Nanobody replacements at the surface of PqqD

Target, coenzyme PQQ synthesis protein D (PqqD) from Zhihengliuella, possibly a single domain of it: MTAAAMERRTVWSRSENVAEVPSPDEGRYAVLPLGPGQEVPLILAGTGAAVWEEVAAGGTTEALVERLAARYDVAPEAIFGQVCAFLDELAGRHLISGVSHND

Starting nanobody: EVQLQESGGGLVQAGGSLRLSCAASGRTSSILISGWFRQAPGKEREFVAEISRRGGNTYYADSVKGRFTISRDNAKNTVYLQMNSLKPEDTAVYYCAADDGFGFSYEYWGQGTQVTVSS

The site included a largely hydrophobic helical surface (Val51, Leu68, Tyr72, Ile79, Val83, Phe86, Leu90), neighbouring strand residues Leu42 and Leu44, and the stretch from Ala45 to Gly48. Acidic loops bearing Asp25, Glu26 and Asp73 flanked it. All structures and binding changes here were computed by a model, and none was measured. Numbering is sequential along each chain, rather than by an antibody scheme. Replaced residues belong to the binder, and the residues they touch to the target.

The first candidate changed Leu32 to Thr in CDR1 and Tyr106 to Asn in CDR3. Leu32 had rested on Thr47 and Tyr72, and Tyr106 on Gly46. Predicted affinity decreased sharply from the start, and the model could not place the binder reliably. Both new side chains were smaller and more polar, so lost packing was a plausible cause.

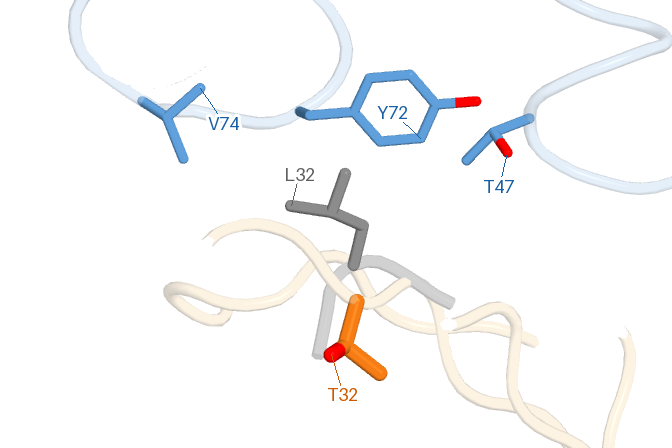
Leu32 to Thr near Thr47, Tyr72 and Val74, with the old side chain gray, the new one orange and target residues blue, as in all close-ups. Here and below, any dashes link polar atoms that lie close in one sampled model; only those that persist from model to model count as bonds in the text.

The next candidate changed Gly101 to Tyr and Ser105 to Asp, both in CDR3. The glycine backbone had hydrogen-bonded to Thr47, while the serine had no lasting partner. This pair outperformed the start in silico and was carried forward. Tyr101 kept the bond and Asp105 made no regular contact, so neither side chain explained the gain. Elsewhere, binder Ser52 reached Tyr72 and binder Gly103 bonded to Thr47, while binder Asp99 lost its bonds there.

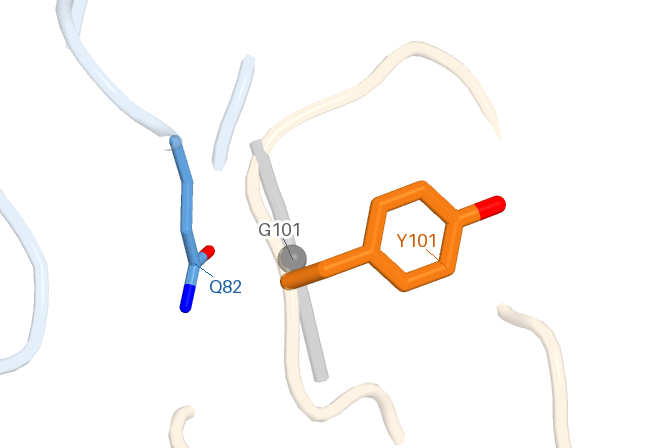
Gly101 to Tyr beside target Gln82.

Arg54 to Ser in CDR2 was then combined with Gly103 to Asp and Tyr106 to Trp. Arg54 had touched Asp73 and bonded to the Ala70 backbone, the Gly103 backbone had bonded to Thr47 and Gly48, and Tyr106 now lacked a steady partner. Predicted affinity was much lower than for the best design so far. The pose moved, leaving Ser54 and Asp103 without stable contacts and Trp106 on Gly46. Losing those hydrogen bonds probably mattered, though no single replacement could be blamed.

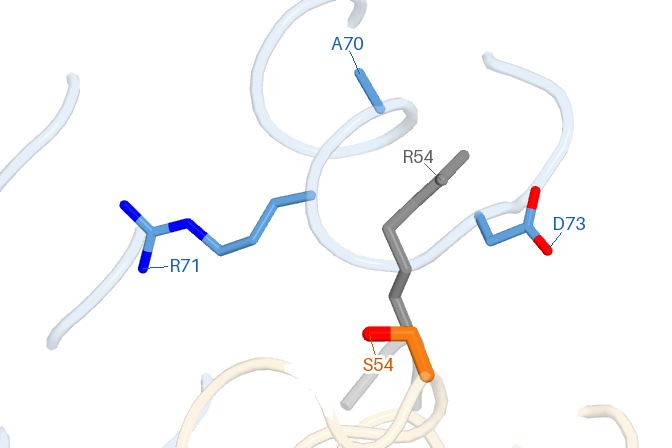
Arg54 to Ser near target Ala70, Arg71 and Asp73.

Another candidate changed Arg54 to Leu and Asp100 to Gln, the latter at a CDR3 position that only grazed Gln82. It underperformed the best design so far in silico. Leu54 still lay against Asp73 but could not supply arginine's hydrogen bond to Ala70, and Gln100 remained peripheral. CDR2 gained bonds elsewhere, perhaps too little to offset CDR1 losing some packing on Tyr72 and Gly46.

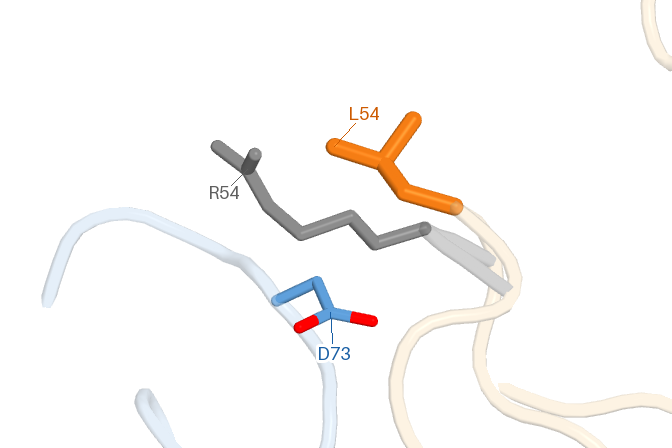
Arg54 to Leu beside target Asp73, with the old binder laid onto the new pose.

Tyr59 to Val in CDR2 came with Asp99 to Tyr in CDR3. Tyr59 had covered Glu26 and Gly27, whereas Asp99 only brushed Thr47. Together they were expected to hurt binding. Tyr99 packed on Gly46 and Thr47 and bonded to the Ala45 backbone, but the short valine hardly reached its partners, and framework contacts with Asp25 disappeared. The losses along this acidic loop may have outweighed the gains.

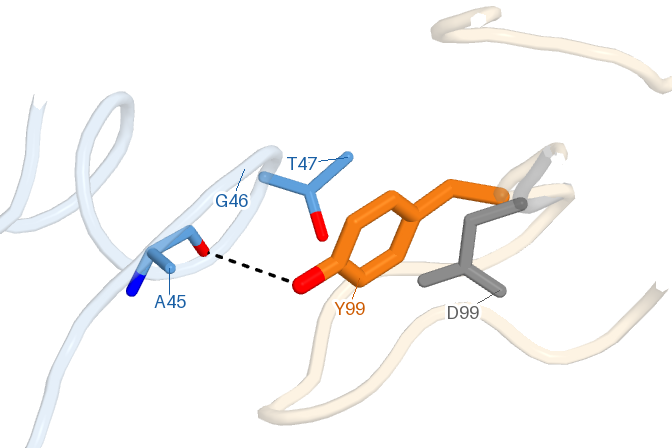
Asp99 to Tyr near target Ala45, Gly46 and Thr47.

Tyr101 to His and Gly103 to Asp followed, at positions whose backbones bonded to Thr47 and, for Gly103, also Gly48. Predicted affinity was essentially unchanged, and the pair was not kept. All of those bonds survived, suggesting that the main chain did the work here. Aspartate at 103 was therefore unlikely to have caused the earlier drop by itself.

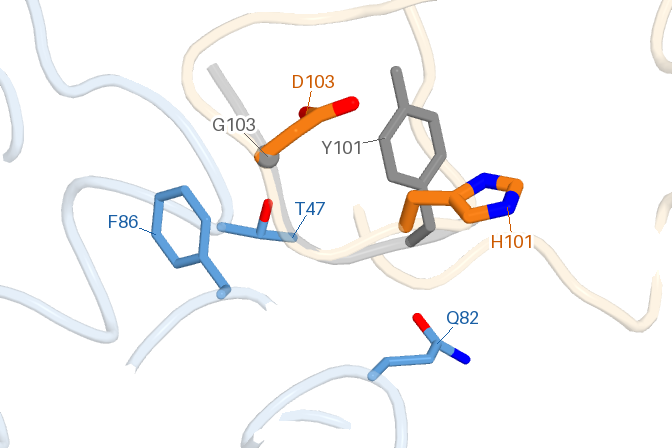
Gly103 to Asp and Tyr101 to His near target Thr47, Gln82 and Phe86.

The next candidate joined Ile33 to Asp in CDR1 with Gly103 to Asp and Tyr106 to Trp. Ile33 had packed on Gly46, Thr47 and Tyr72, Gly103 held its backbone bonds, and Tyr106 was mostly free. The combination underperformed badly in silico, with no dependable structure of the complex. Asp103 and Trp106 had now appeared together in both this drop and the earlier one, which cast suspicion on the bulky tryptophan or the pairing and left Asp33 unjudged.

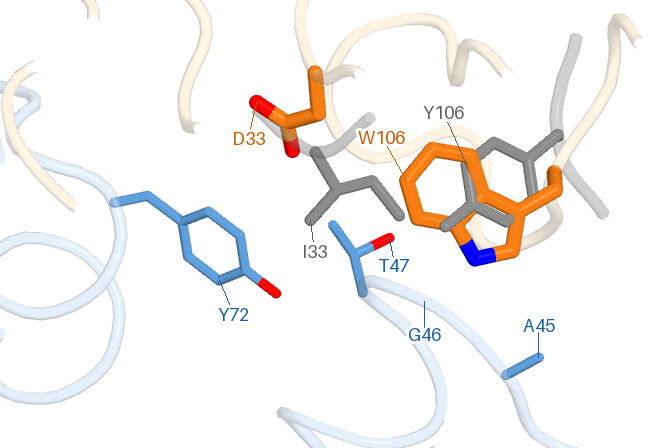
Ile33 to Asp and Tyr106 to Trp near target Ala45, Gly46, Thr47 and Tyr72.

Ser52 to Phe in CDR2, Asp99 to Asn and Phe104 to Leu in CDR3 were tried together. Ser52 had touched Tyr72, Asp99 had skimmed Thr47, and Phe104 had lain across Leu44, Phe86, Glu89, Leu90 and Arg93. Predicted affinity fell steeply. Phe52 added contact with Arg71 and Asn99 stayed marginal, but Leu104 reached only Leu42 and Phe86. Leucine probably lacked the breadth to cover this patch as a flat ring did.

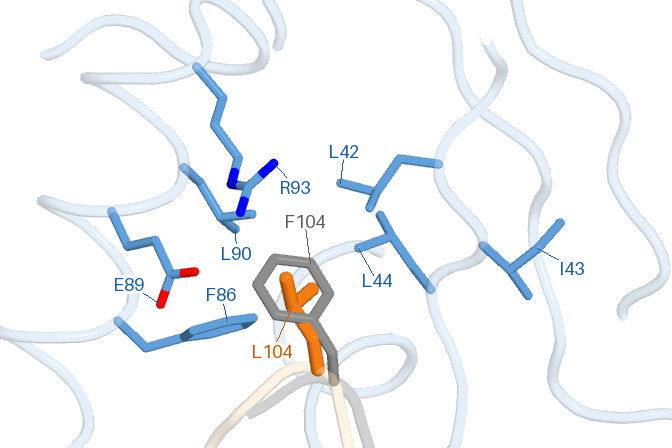
Phe104 to Leu among target Leu42, Leu44, Phe86, Glu89, Leu90 and Arg93.

Next came Tyr59 to Ser, at the position over Glu26 and Gly27, and Phe102 to Leu in CDR3. Phe102 had occupied a pocket lined by Thr47, Val51, Leu68, Tyr72, Ile79, Gln82, Val83 and Phe86. These replacements were expected to hurt greatly. Ser59 let go of the target, and Leu102 retained only Thr47, Gln82 and Val83. An underfilled hydrophobic pocket was the likeliest cause, although the serine may have contributed.

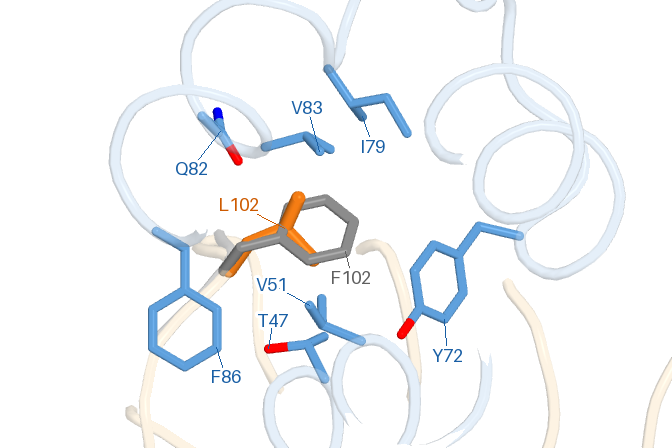
Phe102 to Leu among target Thr47, Val51, Tyr72, Ile79, Gln82, Val83 and Phe86.

Arg53 to Pro and Tyr59 to Pro were then made in CDR2, where Arg53 had leaned on Tyr72 and Val74, and Tyr59 on Glu26 and Gly27. This candidate roughly matched the best design so far in silico and was set aside. Pro53 kept Tyr72, and Pro59, unlike valine or serine, kept its packing on the acidic loop. Position 59 seemed to need contact more than aromaticity.

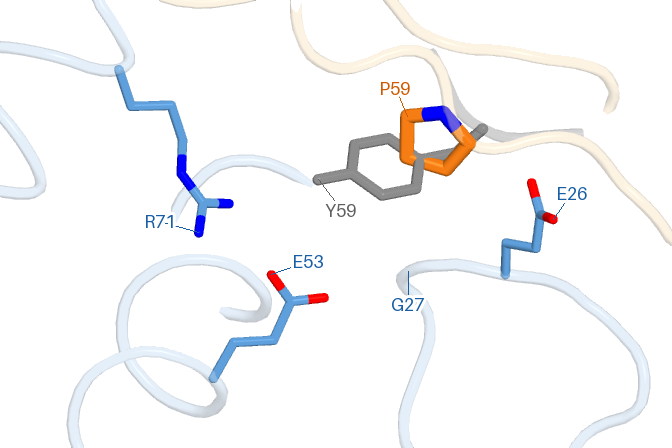
Tyr59 to Pro near target Glu26, Gly27, Glu53 and Arg71.

Another candidate combined Ile33 to Asp, Arg54 to Ser and Gly56 to Asn. Ile33 had sat against Gly46, Thr47 and Tyr72, Arg54 had engaged Ala70 and Asp73, and Gly56 in CDR2 had no regular partner. Predicted affinity increased, and this became the best design so far. Asp33 still packed on Gly46 and Tyr72, and Asn56 stayed free. Ser54 bonded to the Arg71 backbone through both main chain and hydroxyl, while binder Phe47 formed a backbone bond with Asp25. A small polar residue may have let CDR2 fit the helix end better, but the credit could not be divided. Asp33 and Ser54 had each appeared in a much poorer candidate, so context evidently mattered.

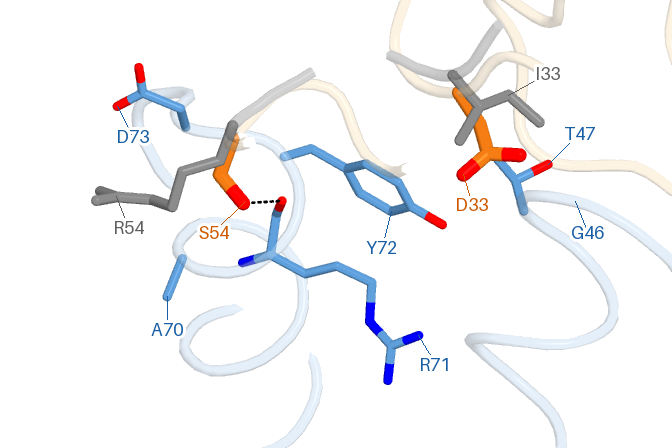
Ile33 to Asp and Arg54 to Ser near target Gly46, Thr47, Arg71, Tyr72 and Asp73.

On that design, Asp99 to Ser was paired with Tyr101 to Gly. Both had been hydrogen-bonding to Thr47, the tyrosine through its backbone. Predicted affinity was higher again, and both replacements were kept. Ser99 made only faint contact with Thr47, and Gly101 preserved the backbone bond, so the contacts did not account for the gain. The tyrosine introduced earlier appeared dispensable.

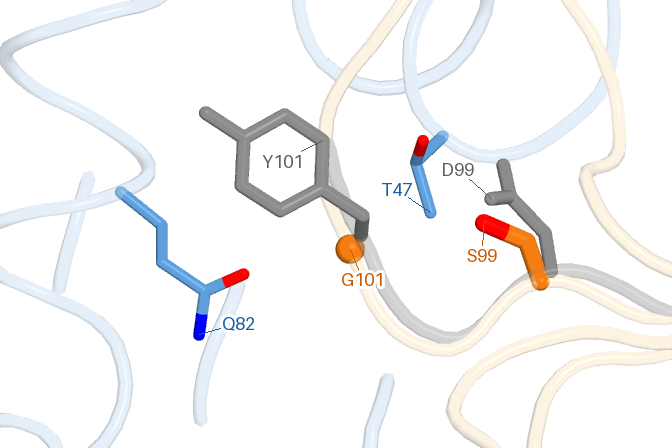
Tyr101 to Gly and Asp99 to Ser near target Thr47 and Gln82.

Asp33 to Thr and Phe102 to Tyr came next, altering the residue on Gly46 and Tyr72 and the one in the hydrophobic pocket. Predicted affinity dropped far below that of the best design so far, and no trustworthy pose emerged. Burying a hydroxyl among nonpolar side chains is costly, which made Tyr102 the likelier cause, though Thr33 was not excluded.

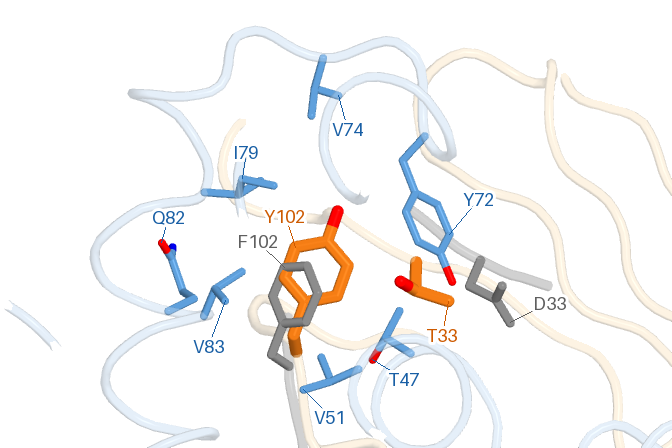
Phe102 to Tyr and Asp33 to Thr near target Thr47, Val51, Tyr72, Ile79 and Val83.

Gly101 to Arg was then tried with Phe104 to Leu. Gly101 had offered its backbone to Thr47, and Phe104 had stretched from Leu42 and Leu44 to Arg93. The candidate underperformed in silico. Arg101 kept the backbone bond, as every residue tried there had, while Leu104 again touched only Leu42 and Phe86. The repeated loss of coverage pointed toward the leucine.

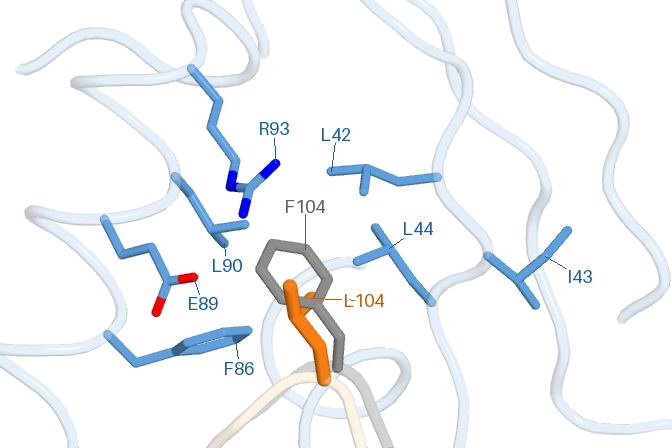
Phe104 to Leu beside target Leu42, Leu44, Phe86, Leu90 and Arg93.

Phe102 to Pro and Gly103 to Pro replaced the pocket residue and its neighbour, which was bonded to Thr47 and Gly48. The pair was expected to hurt severely, and the model settled on no reliable arrangement. Proline lacks a backbone NH and restricts loop shape, so it probably disrupted the hydrogen bonding as well as removing the aromatic ring.

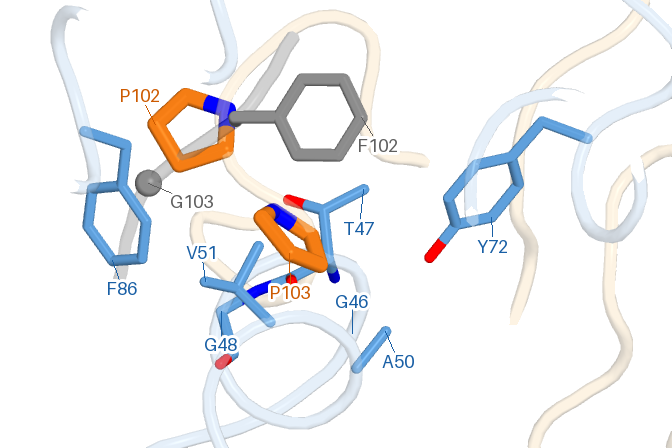
Phe102 to Pro and Gly103 to Pro, laid onto the earlier pose, near target Thr47, Gly48, Val51, Tyr72 and Phe86.

Asn57 to Phe in CDR2 accompanied Phe102 to Tyr. Asn57 had rested on Arg71, and Phe102 had filled its pocket. Predicted affinity was far lower, and the binder's placement was again uncertain. Tyr102 had now given this result with different companions, strengthening the inference that the pocket disfavored a hydroxyl.

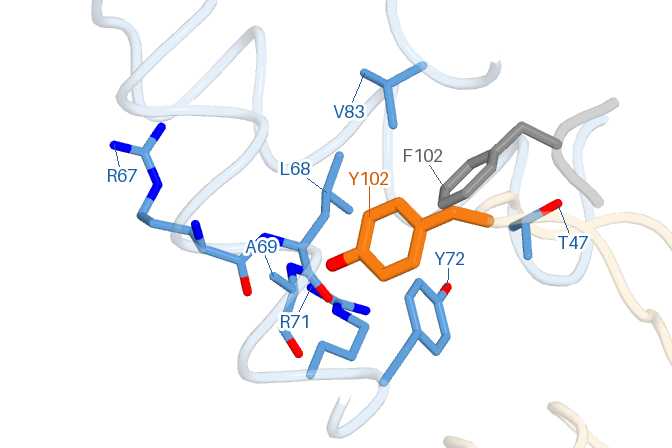
Phe102 to Tyr, laid onto the earlier pose, near target Thr47, Leu68, Tyr72 and Val83.

Ser52 to Gly was combined with Phe104 to Tyr. Ser52 had packed on Arg71 and Tyr72 and bonded to the Arg71 backbone, while Phe104 covered the patch around Leu44 and Phe86. Predicted affinity decreased greatly. Gly52 lost that bond and scarcely met Tyr72. Tyr104 lost Leu42 but gained hydrogen bonds to Glu89, Arg93 and the Ala45 backbone. The loosened CDR2 may have been responsible, or the new bonds may not have repaid the cost of stripping water from polar groups.

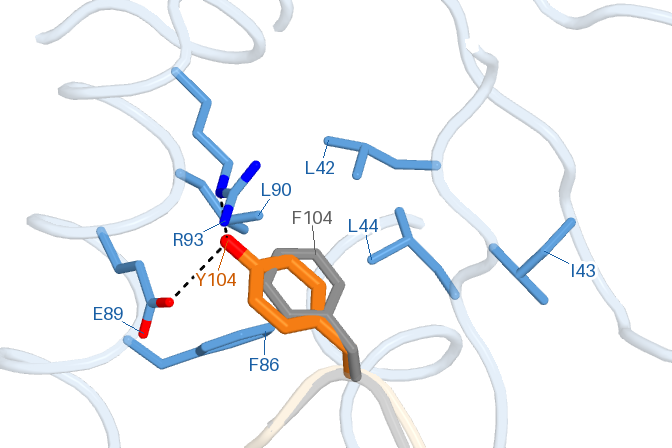
Phe104 to Tyr among target Leu42, Leu44, Phe86, Glu89, Leu90 and Arg93.

The best design overall carried Ile33 to Asp, Arg54 to Ser, Gly56 to Asn, Asp99 to Ser and Ser105 to Asp, with position 101 back at glycine. Its interface was modelled with confidence, and its predicted affinity was far higher than the start's.

Final nanobody: EVQLQESGGGLVQAGGSLRLSCAASGRTSSILDSGWFRQAPGKEREFVAEISRSGNNTYYADSVKGRFTISRDNAKNTVYLQMNSLKPEDTAVYYCAASDGFGFDYEYWGQGTQVTVSS

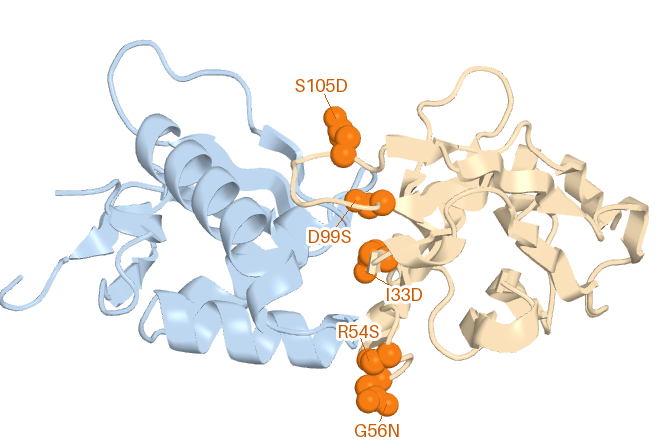
The whole final complex, with the target pale blue, the binder pale orange and side chains that differ from the start as orange spheres.

Against this target, the predictions favored two CDR3 phenylalanines: Phe102 in the pocket around Val51, Leu68, Tyr72 and Val83, and Phe104 across Leu42, Leu44, Phe86 and Leu90. Every candidate that changed either fared worse, although always alongside other replacements. Binder positions 101 and 103 supplied backbone bonds to Thr47 and Gly48, and glycine sufficed at both.

Around these, the predictions favored small polar side chains at binder positions 52 and 54 to bond with the Arg71 backbone, Leu32 and Asp33 against Tyr72, and a residue at 59 that stayed in contact, as tyrosine did with Arg28 and Arg71 in the final design. In the framework and CDR2, binder Phe47 and Glu50 held the target's Asp25 to Arg28 stretch, Glu50 through a salt bridge to Arg28. The choices to avoid, on these predictions, were leucine or tyrosine in place of either CDR3 phenylalanine, prolines at 102 and 103 and, less certainly, moving away from tyrosine at 106.